Scientist: A cysteine sits on a strand of this target, with small glycine and alanine residues nearby. The protein is a DUF2147 domain-containing protein from Hyphomicrobiales, and its partner is an 84-residue minibinder.

Target: MLATVLIVALSAAGAVAQKPQEVDALGCWQTEMRTVPRQGSFYAGYCFLKGGLIAGGELHGVSGSSIEDRWRRLDRTRVMVGGKICSLRRSGDGAKLQISGCPKYAREWFKADPVKVLPPSP

Starting binder: NDDDDDDDDDEEEGEENESEEEELRIIAKIFYLIMKIKMLYHEIVALLKSGDYGEAQKILEMFEESLIKLVRVLKKLVKLRISQ

Predicted structure:
Amino acid sequence: MLATVLIVALSAAGAVAQKPQEVDALGCWQTEMRTVPRQGSFYAGYCFLKGGLIAGGELHGVSGSSIEDRWRRLDRTRVMVGGKICSLRRSGDGAKLQISGCPKYAREWFKADPVKVLPPSP
Amino acid sequence: NDDDDDDDDDEEEGEENESEEEELRIIAKIFYLIMKIKMLYHEIVALLKSGDYGEAQKILEMFEESLIKLVRVLKKLVKLRISQ
């Protein structure tokens, strides 16, 4: 009677939990440069660095502020930034990083190449 | 807050000399300066299009200052890589 022929094998294979894909935060991210009527131009960018540093800033017209902050990863889709838990996700096409829970930072970011930050000639 | 003066000089000297982390901080500063230069360029072009040449000249001075800062930070990066 080998009827109990090892339910065990199936349980190991079927127990793989759906893990959310890790959302990589490392590197430099930026908004589009936008001009809003009566409000002027806006441009922001931040680098999430190894060792838990965030550096970058926000620019409003010719005025700007640099920002330095701290981050650490909590799990595959969440990070701690300045004492707040922020959820990360990538857009469906993978081109954008979306952040929620951190009102200090822009909601949508594009991956930035620091060497190619300057706009191309028109 | 005058962010041009506060960002620059001594904050990086006393920090950890693990070369990878220091290099990344320098790269992040370069990124910020390039962002600023790009925004200033955008403003200069807009002022030139509107005929505001006096104001464009003032913003051009800020642009030049940011370029000088960028060169200084690039020199730091080069020195760091030579020392490795």
């Amino acid at each position: 009677m080998l009827a109990t022929v090892l339910i065990v094998a199936l349980s190991a294979a079927g127990a793989v939990a759906q893990k959310p894909q890790e959302v990589d935060a490392l590197g430099c991210w930026q908004t589009e440069m936008r001009t809003v009527p009566r409000q002027g131009s806006f441009y922001a960018g931040y680098c999430f660095l190894k060792g838990g540093l965030i550096a970058g800033g926000e620019l409003h017209g010719v005025s700007g502020s640099s920002i330095e902050d701290r981050w650490r990863r909590l799990d595959r889709t969440r990070v701690m930034v300045g004492g707040k838990i922020c959820s990360l996700r990538r857009s469906g096409d993978g081109a954008k990083l979306q952040i929620s829970g951190c009102p200090k930072y822009a909601r949508e970011w594009f991956k930035a190449d620091p060497v190619k930050v300057l706009p191309p000639s028109p | 807050n005058d962010d041009d003066d506060d960002d620059d000089d001594d904050e990086e000297e006393g920090e950890e000399n693990e070369s990878e982390e220091e290099e990344l901080r320098i790269i992040a500063k370069i990124f910020y300066l390039i962002m600023k230069i790009k925004m200033l360029y955008h403003e200069i072009v807009a002022l030139l299009k509107s005929g505001d040449y006096g104001e464009a000249q003032k913003i051009l001075e800020m642009f030049e200052e940011s370029l000088i800062k960028l060169v200084r930070v690039l020199k730091k990066l080069v020195k760091l890589r030579i020392s490795q």

Colleague: That cysteine is the target's C47, and it faces the binder's first helix. All structures and outcomes here are inferred from computer predictions, with nothing measured.

Scientist: Call the best design so far the incumbent. Does a binder variant with D3G, D7G, R25Q and F31V gain or lose predicted affinity against it?

Colleague: It loses predicted affinity and has no reliable placement. Binder F31 covers target C28, G45, Y46, C47 and A112. Valine may be too short for that patch, though the other mutations could contribute.

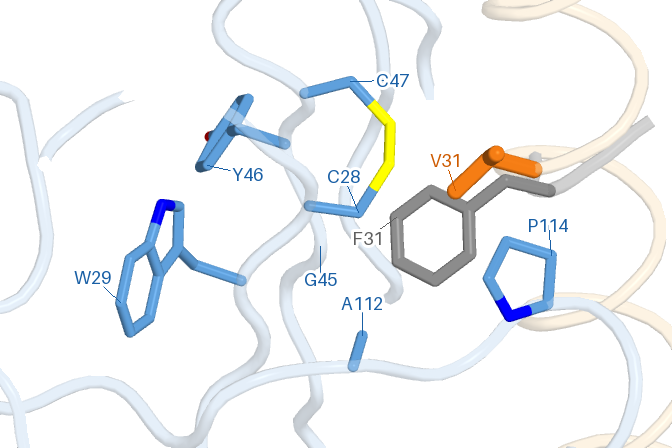
F31V near target C28, G45 and C47, with the old side chain gray, the new one orange and target residues blue. The close-ups each come from a single predicted structure, whose polar contacts are dashed; the text counts only contacts that most of the models share.

Scientist: Does A28P, I34A, E43D exceed, retain or fall short of the incumbent's modelled binding?

Colleague: It falls short, with no dependable docking. Binder A28 rests on target C47, and proline there could distort the helix. The shorter replacements might also miss target V117, touched by I34, and S41, hydrogen-bonded by E43.

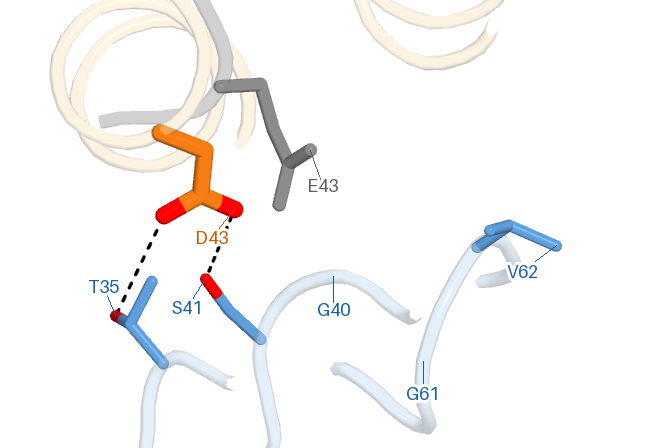
E43D near target S41, G61 and V62.

Scientist: Does predicted binding rise after D3F, E11R, A28Y and K38L?

Colleague: No, it falls, and the complex is uncertain. Tyrosine may not fit against target C47, and leucine cannot make binder K38's hydrogen bond to target Y43. Neither is tested alone.

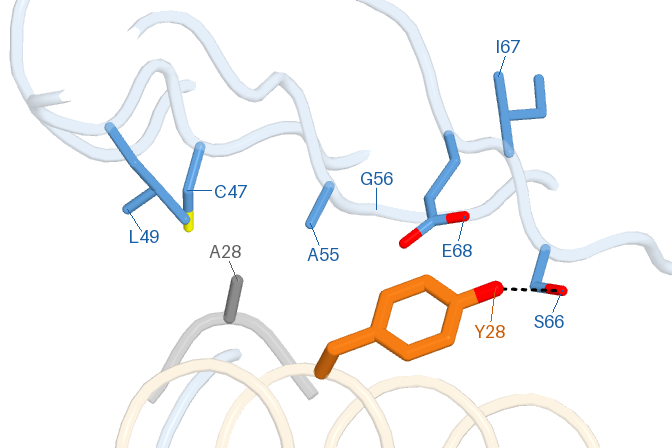
A28Y near target C47, L49 and A55.

Scientist: Does L24N gain or lose?

Colleague: It gains predicted affinity and becomes the incumbent. The leucine touches target L49 and K50, while asparagine keeps only L49. A polar group may suit this spot, but the contacts don't explain the gain.

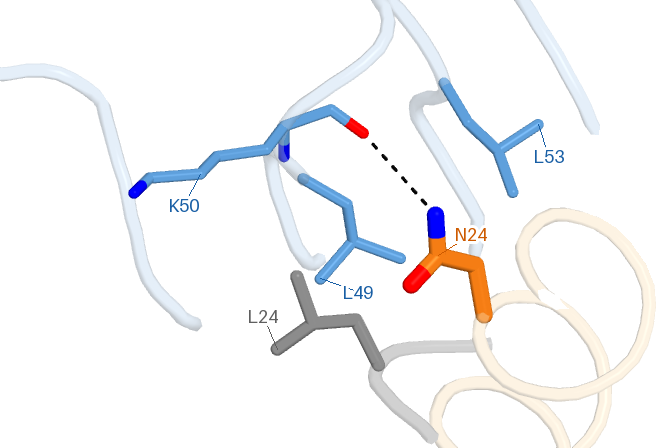
L24N beside target L49, K50 and L53.

Scientist: How does E43L compare with that?

Colleague: It falls far short in the prediction, without a credible placement. Binder E43 lies against target V62 and hydrogen-bonds to S41. Leucine offers packing but no hydrogen bond, so the polar tip probably matters.

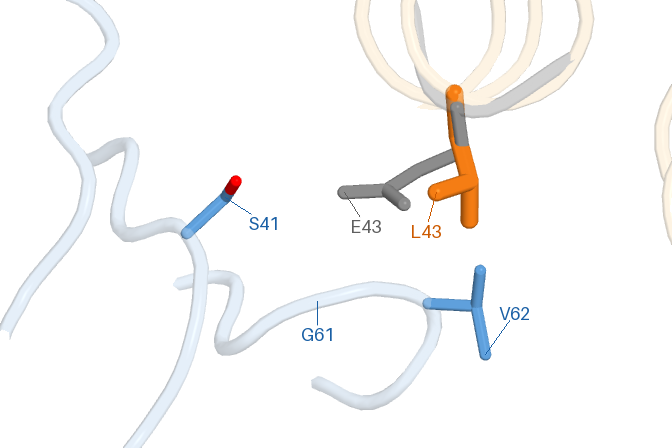
E43L overlaid on the earlier complex, near target S41, G61 and V62.

Scientist: Does binding rise after D6G, E12S, E16L and K38R?

Colleague: Yes, predicted binding rises, and all four carry forward. The binder shifts, and its loop engages the target. Previously unengaged positions now contribute contacts: S12 meets target W71 and R72 and hydrogen-bonds to R73's backbone, while L16 meets G51. Binder R38 adds a hydrogen bond to target Y43, and G6 stays free. The credit can't be divided.

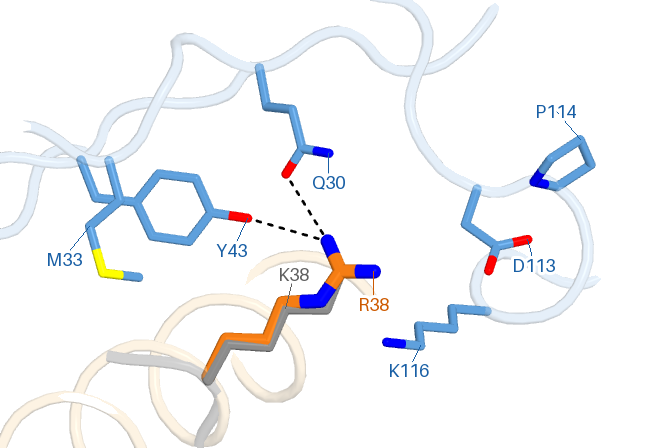
K38R near target Q30, M33 and Y43.

Scientist: Is affinity gained or lost with N24Y, M35E and L40V?

Colleague: Much is lost in the model, along with any clear docking. Binder M35 lies across target Y43, A44, G45 and L59, where burying a charge is probably costly. Tyrosine also removes the amide of binder N24, by now hydrogen-bonded to target K50's backbone.

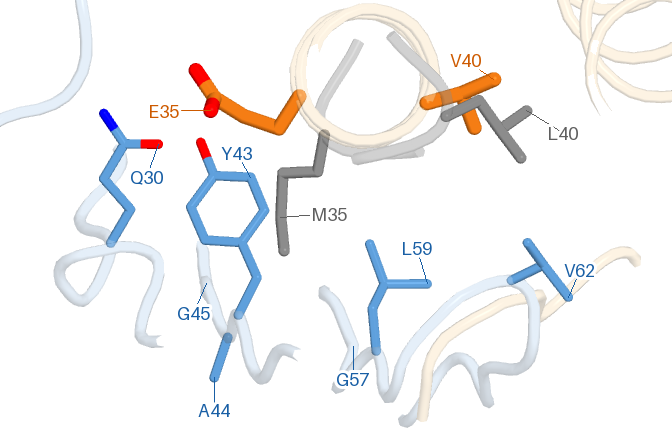
M35E and L40V overlaid on the earlier complex, near target Y43, L59 and V62.

Scientist: Where does E23A, N24D, F31L, I34P stand against the incumbent?

Colleague: Its modelled binding falls far short, and its position is unresolved. Proline could break the helix, and leucine removes the ring over target C47. The binder's hydrogen bonds from E23 to target S121 and from N24 to K50 are also at risk.

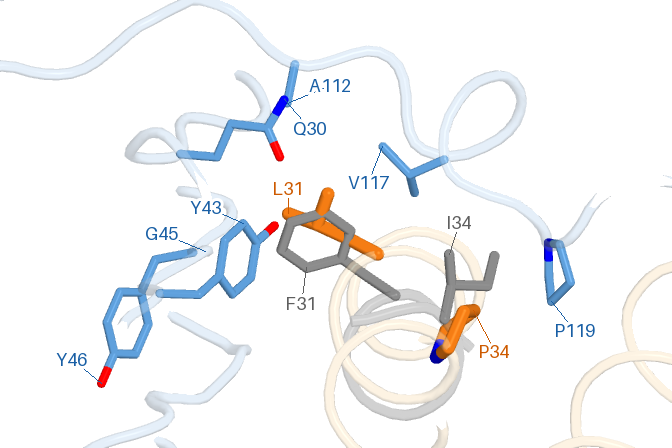
F31L and I34P near target Y43, G45 and Y46.

Scientist: Does binding rise with F31H, L74Q and K76E?

Colleague: Yes, the prediction improves, making this the incumbent. Binder H31 keeps a flat ring on target C28, G45 and C47, trades Y46 and A112 for P114, and hydrogen-bonds to Q30. That may offset hydrogen bonds lost to target S121, Y43 and P119. The other new residues make no lasting contact, but histidine's effect isn't isolated.

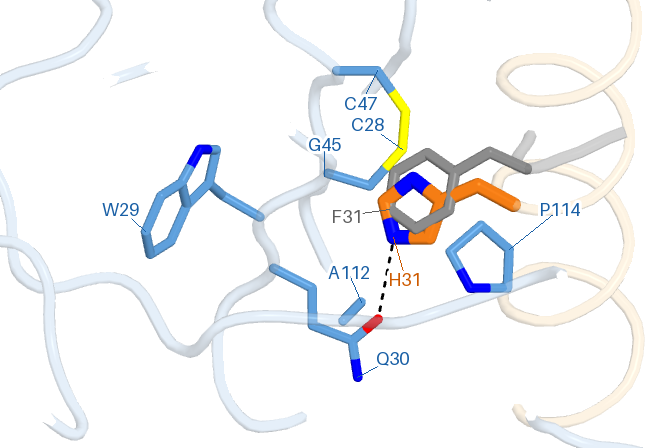
F31H among target C28, Q30, C47 and P114.

Scientist: Does D10E, I27L, R38K, E43D gain or lose affinity?

Colleague: It loses heavily in the prediction, with no trustworthy placement. Binder R38 rests on target Y43 and E43 on V62, while D10 and I27 only graze the target. Reach may matter, but the contacts don't single out a cause.

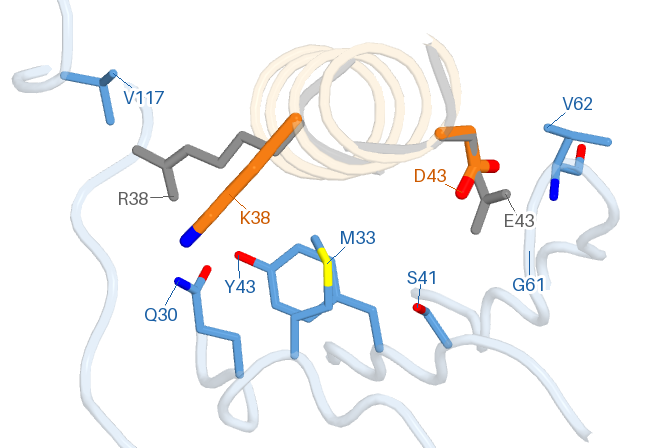
R38K and E43D overlaid on the earlier complex, near target Y43, S41 and V62.

Scientist: Does A28Q exceed, match or trail the incumbent?

Colleague: Its predicted binding trails far behind, and docking becomes uncertain. Binder A28's methyl group sits against target C47 and A55. There seems to be no room for more, which also fits the tyrosine variant.

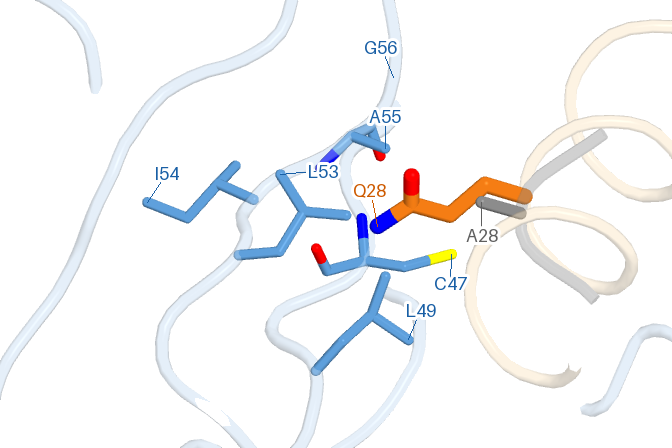
A28Q overlaid on the earlier complex, near target C47, L49 and A55.

Scientist: Does binding rise after I34F, M35A, R38P and L40F?

Colleague: No, modelled binding falls sharply, leaving no convincing complex. Alanine probably leaves a gap where binder M35 spans target Y43 to L59, and proline at 38 could bend the helix.

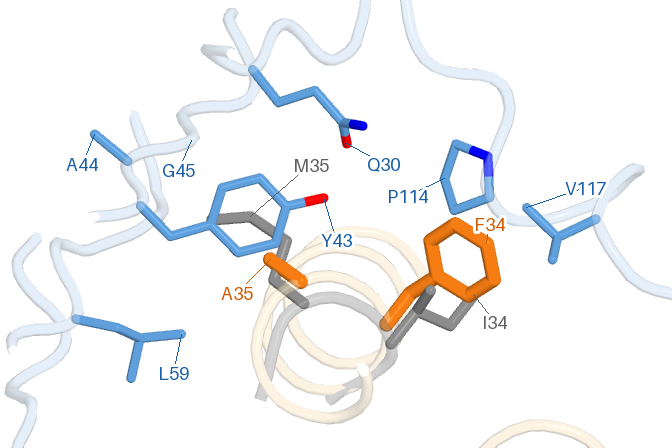
M35A and I34F overlaid on the earlier complex, near target Y43, L59 and P114.

Scientist: Is D9A, G14V, Y32F, F63R a gain or a loss?

Colleague: A predicted gain, and all four are kept. Binder F32 covers target G57, L59, S65 and S66 as tyrosine does, so the hydroxyl looks dispensable. Binder R63 hydrogen-bonds to target S121's backbone, which phenylalanine's ring cannot do. A9 and V14 contribute little contact, and no mutation's share is known.

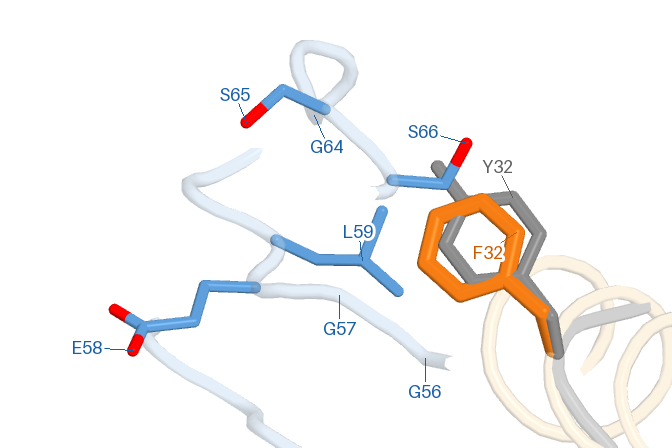
Y32F beside target G57, L59, S65 and S66.

Scientist: How does I34F alone measure up?

Colleague: It roughly retains predicted binding, so the incumbent stays. Either side chain rests on target P114, suggesting room for different nonpolar shapes.

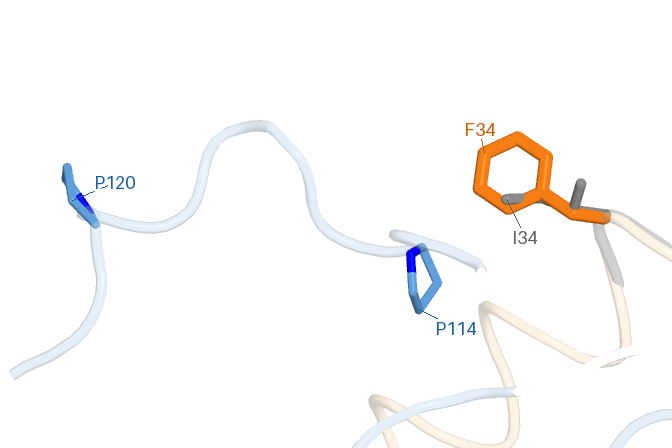
I34F near target P114 and P120.

Scientist: Does binding rise after S12Q, R25K, H31W and H42T?

Colleague: No, it is predicted to fall steeply, and the binder shifts. Tryptophan still covers target C47 but misses the hydrogen bond to Q30. Binder position 12 loses its bonds to target G52 and R73, 25 its salt bridge to E68, and 42 its bonds to T35 and S41. These polar losses may add up.

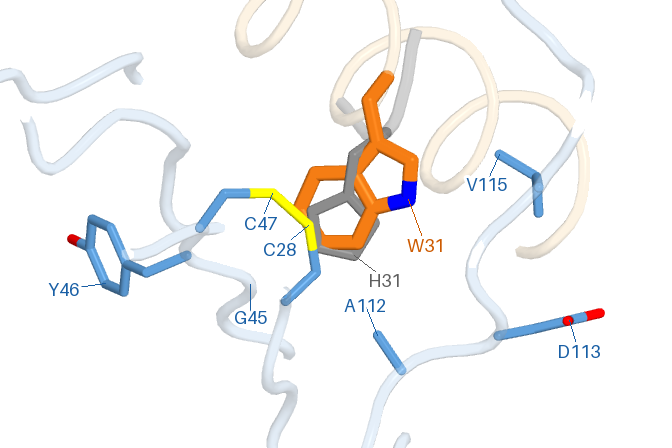
H31W near target C28, G45, C47 and A112.

Scientist: Does D4W, S12I, M62Y, L70E gain or lose?

Colleague: It loses a great deal of predicted affinity. Binder I12 lets go of target G52, W71, R72 and R73, and neighbouring E11 loses contacts too. As with glutamine, a larger residue may unseat the loop. Binder E70 also gives up leucine's contact with target P120.

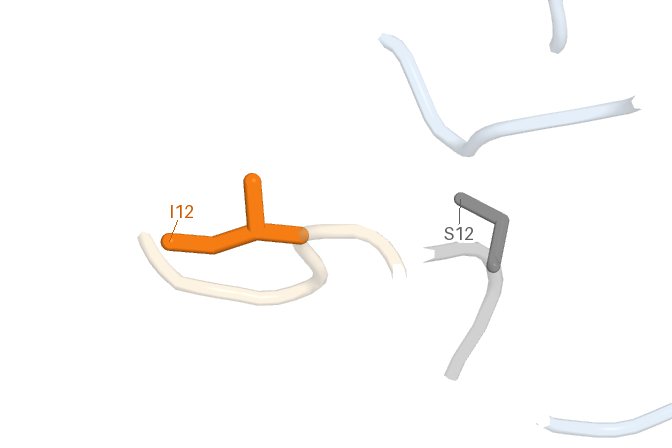
S12I, with the old binder overlaid on the new arrangement and no target residue near enough to draw.

Scientist: Does H31I, I34N, Y41Q, L70F exceed, retain or fall short?

Colleague: It falls far short in the model. The binder shifts, and I31 meets target C47, L49 and A55, leaving C28, G45 and Q30. Like the valine and leucine variants, this suggests a preference for a ring. The other mutated positions lose target P114, P122 and P120, so the blame may be shared.

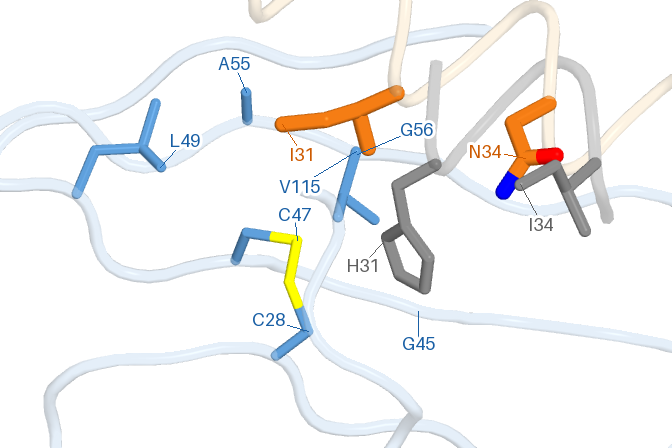
H31I and I34N near target C47, L49 and A55.

Scientist: Does binding rise after Y41I?

Colleague: No, predicted binding stays about flat, and the tyrosine remains. Isoleucine loses the contact with target P122, which therefore seems minor.

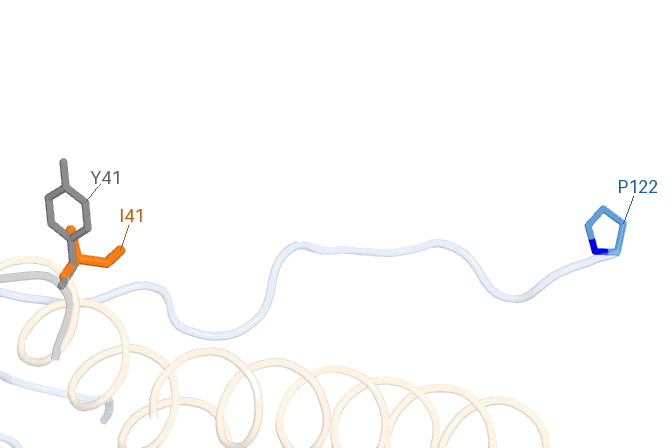
Y41I near target P122.

Scientist: Which design is best overall?

Colleague: The one completed by D9A, G14V, Y32F and F63R. It is predicted to bind far better than the start, with a confidently modelled interface.

Final binder: NDDDDGDDADESEVELNESEEEENRIIAKIHFLIMKIRMLYHEIVALLKSGDYGEAQKILEMREESLIKLVRVQKELVKLRISQ

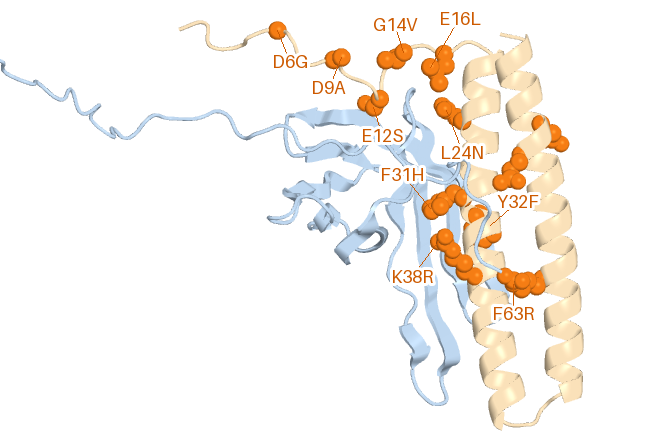
The final complex, target pale blue and binder pale orange, with side chains that differ from the start as orange spheres.

Scientist: What does this target want from a binder?

Colleague: The predictions favor an unbroken helix across its strands. Single mutations support a tiny alanine at binder position 28 against target C47, glutamate at 43 near target S41, and asparagine over leucine at 24.

Combined mutations suggest a modest ring at 31, such as histidine reaching target Q30, and an aromatic at 32. Methionines at 35 and 39 cover target Y43 and L59, though 39 is untested. Serine at 12 appears to anchor the loop by target R73, with further polar links from binder R25, H42 and R63. Positions 34 and 41 allow some nonpolar variation.

The predictions argue against bulk at 12 or 28, leucine at 43, a charged or shortened side chain at 35, and proline within the binding helix.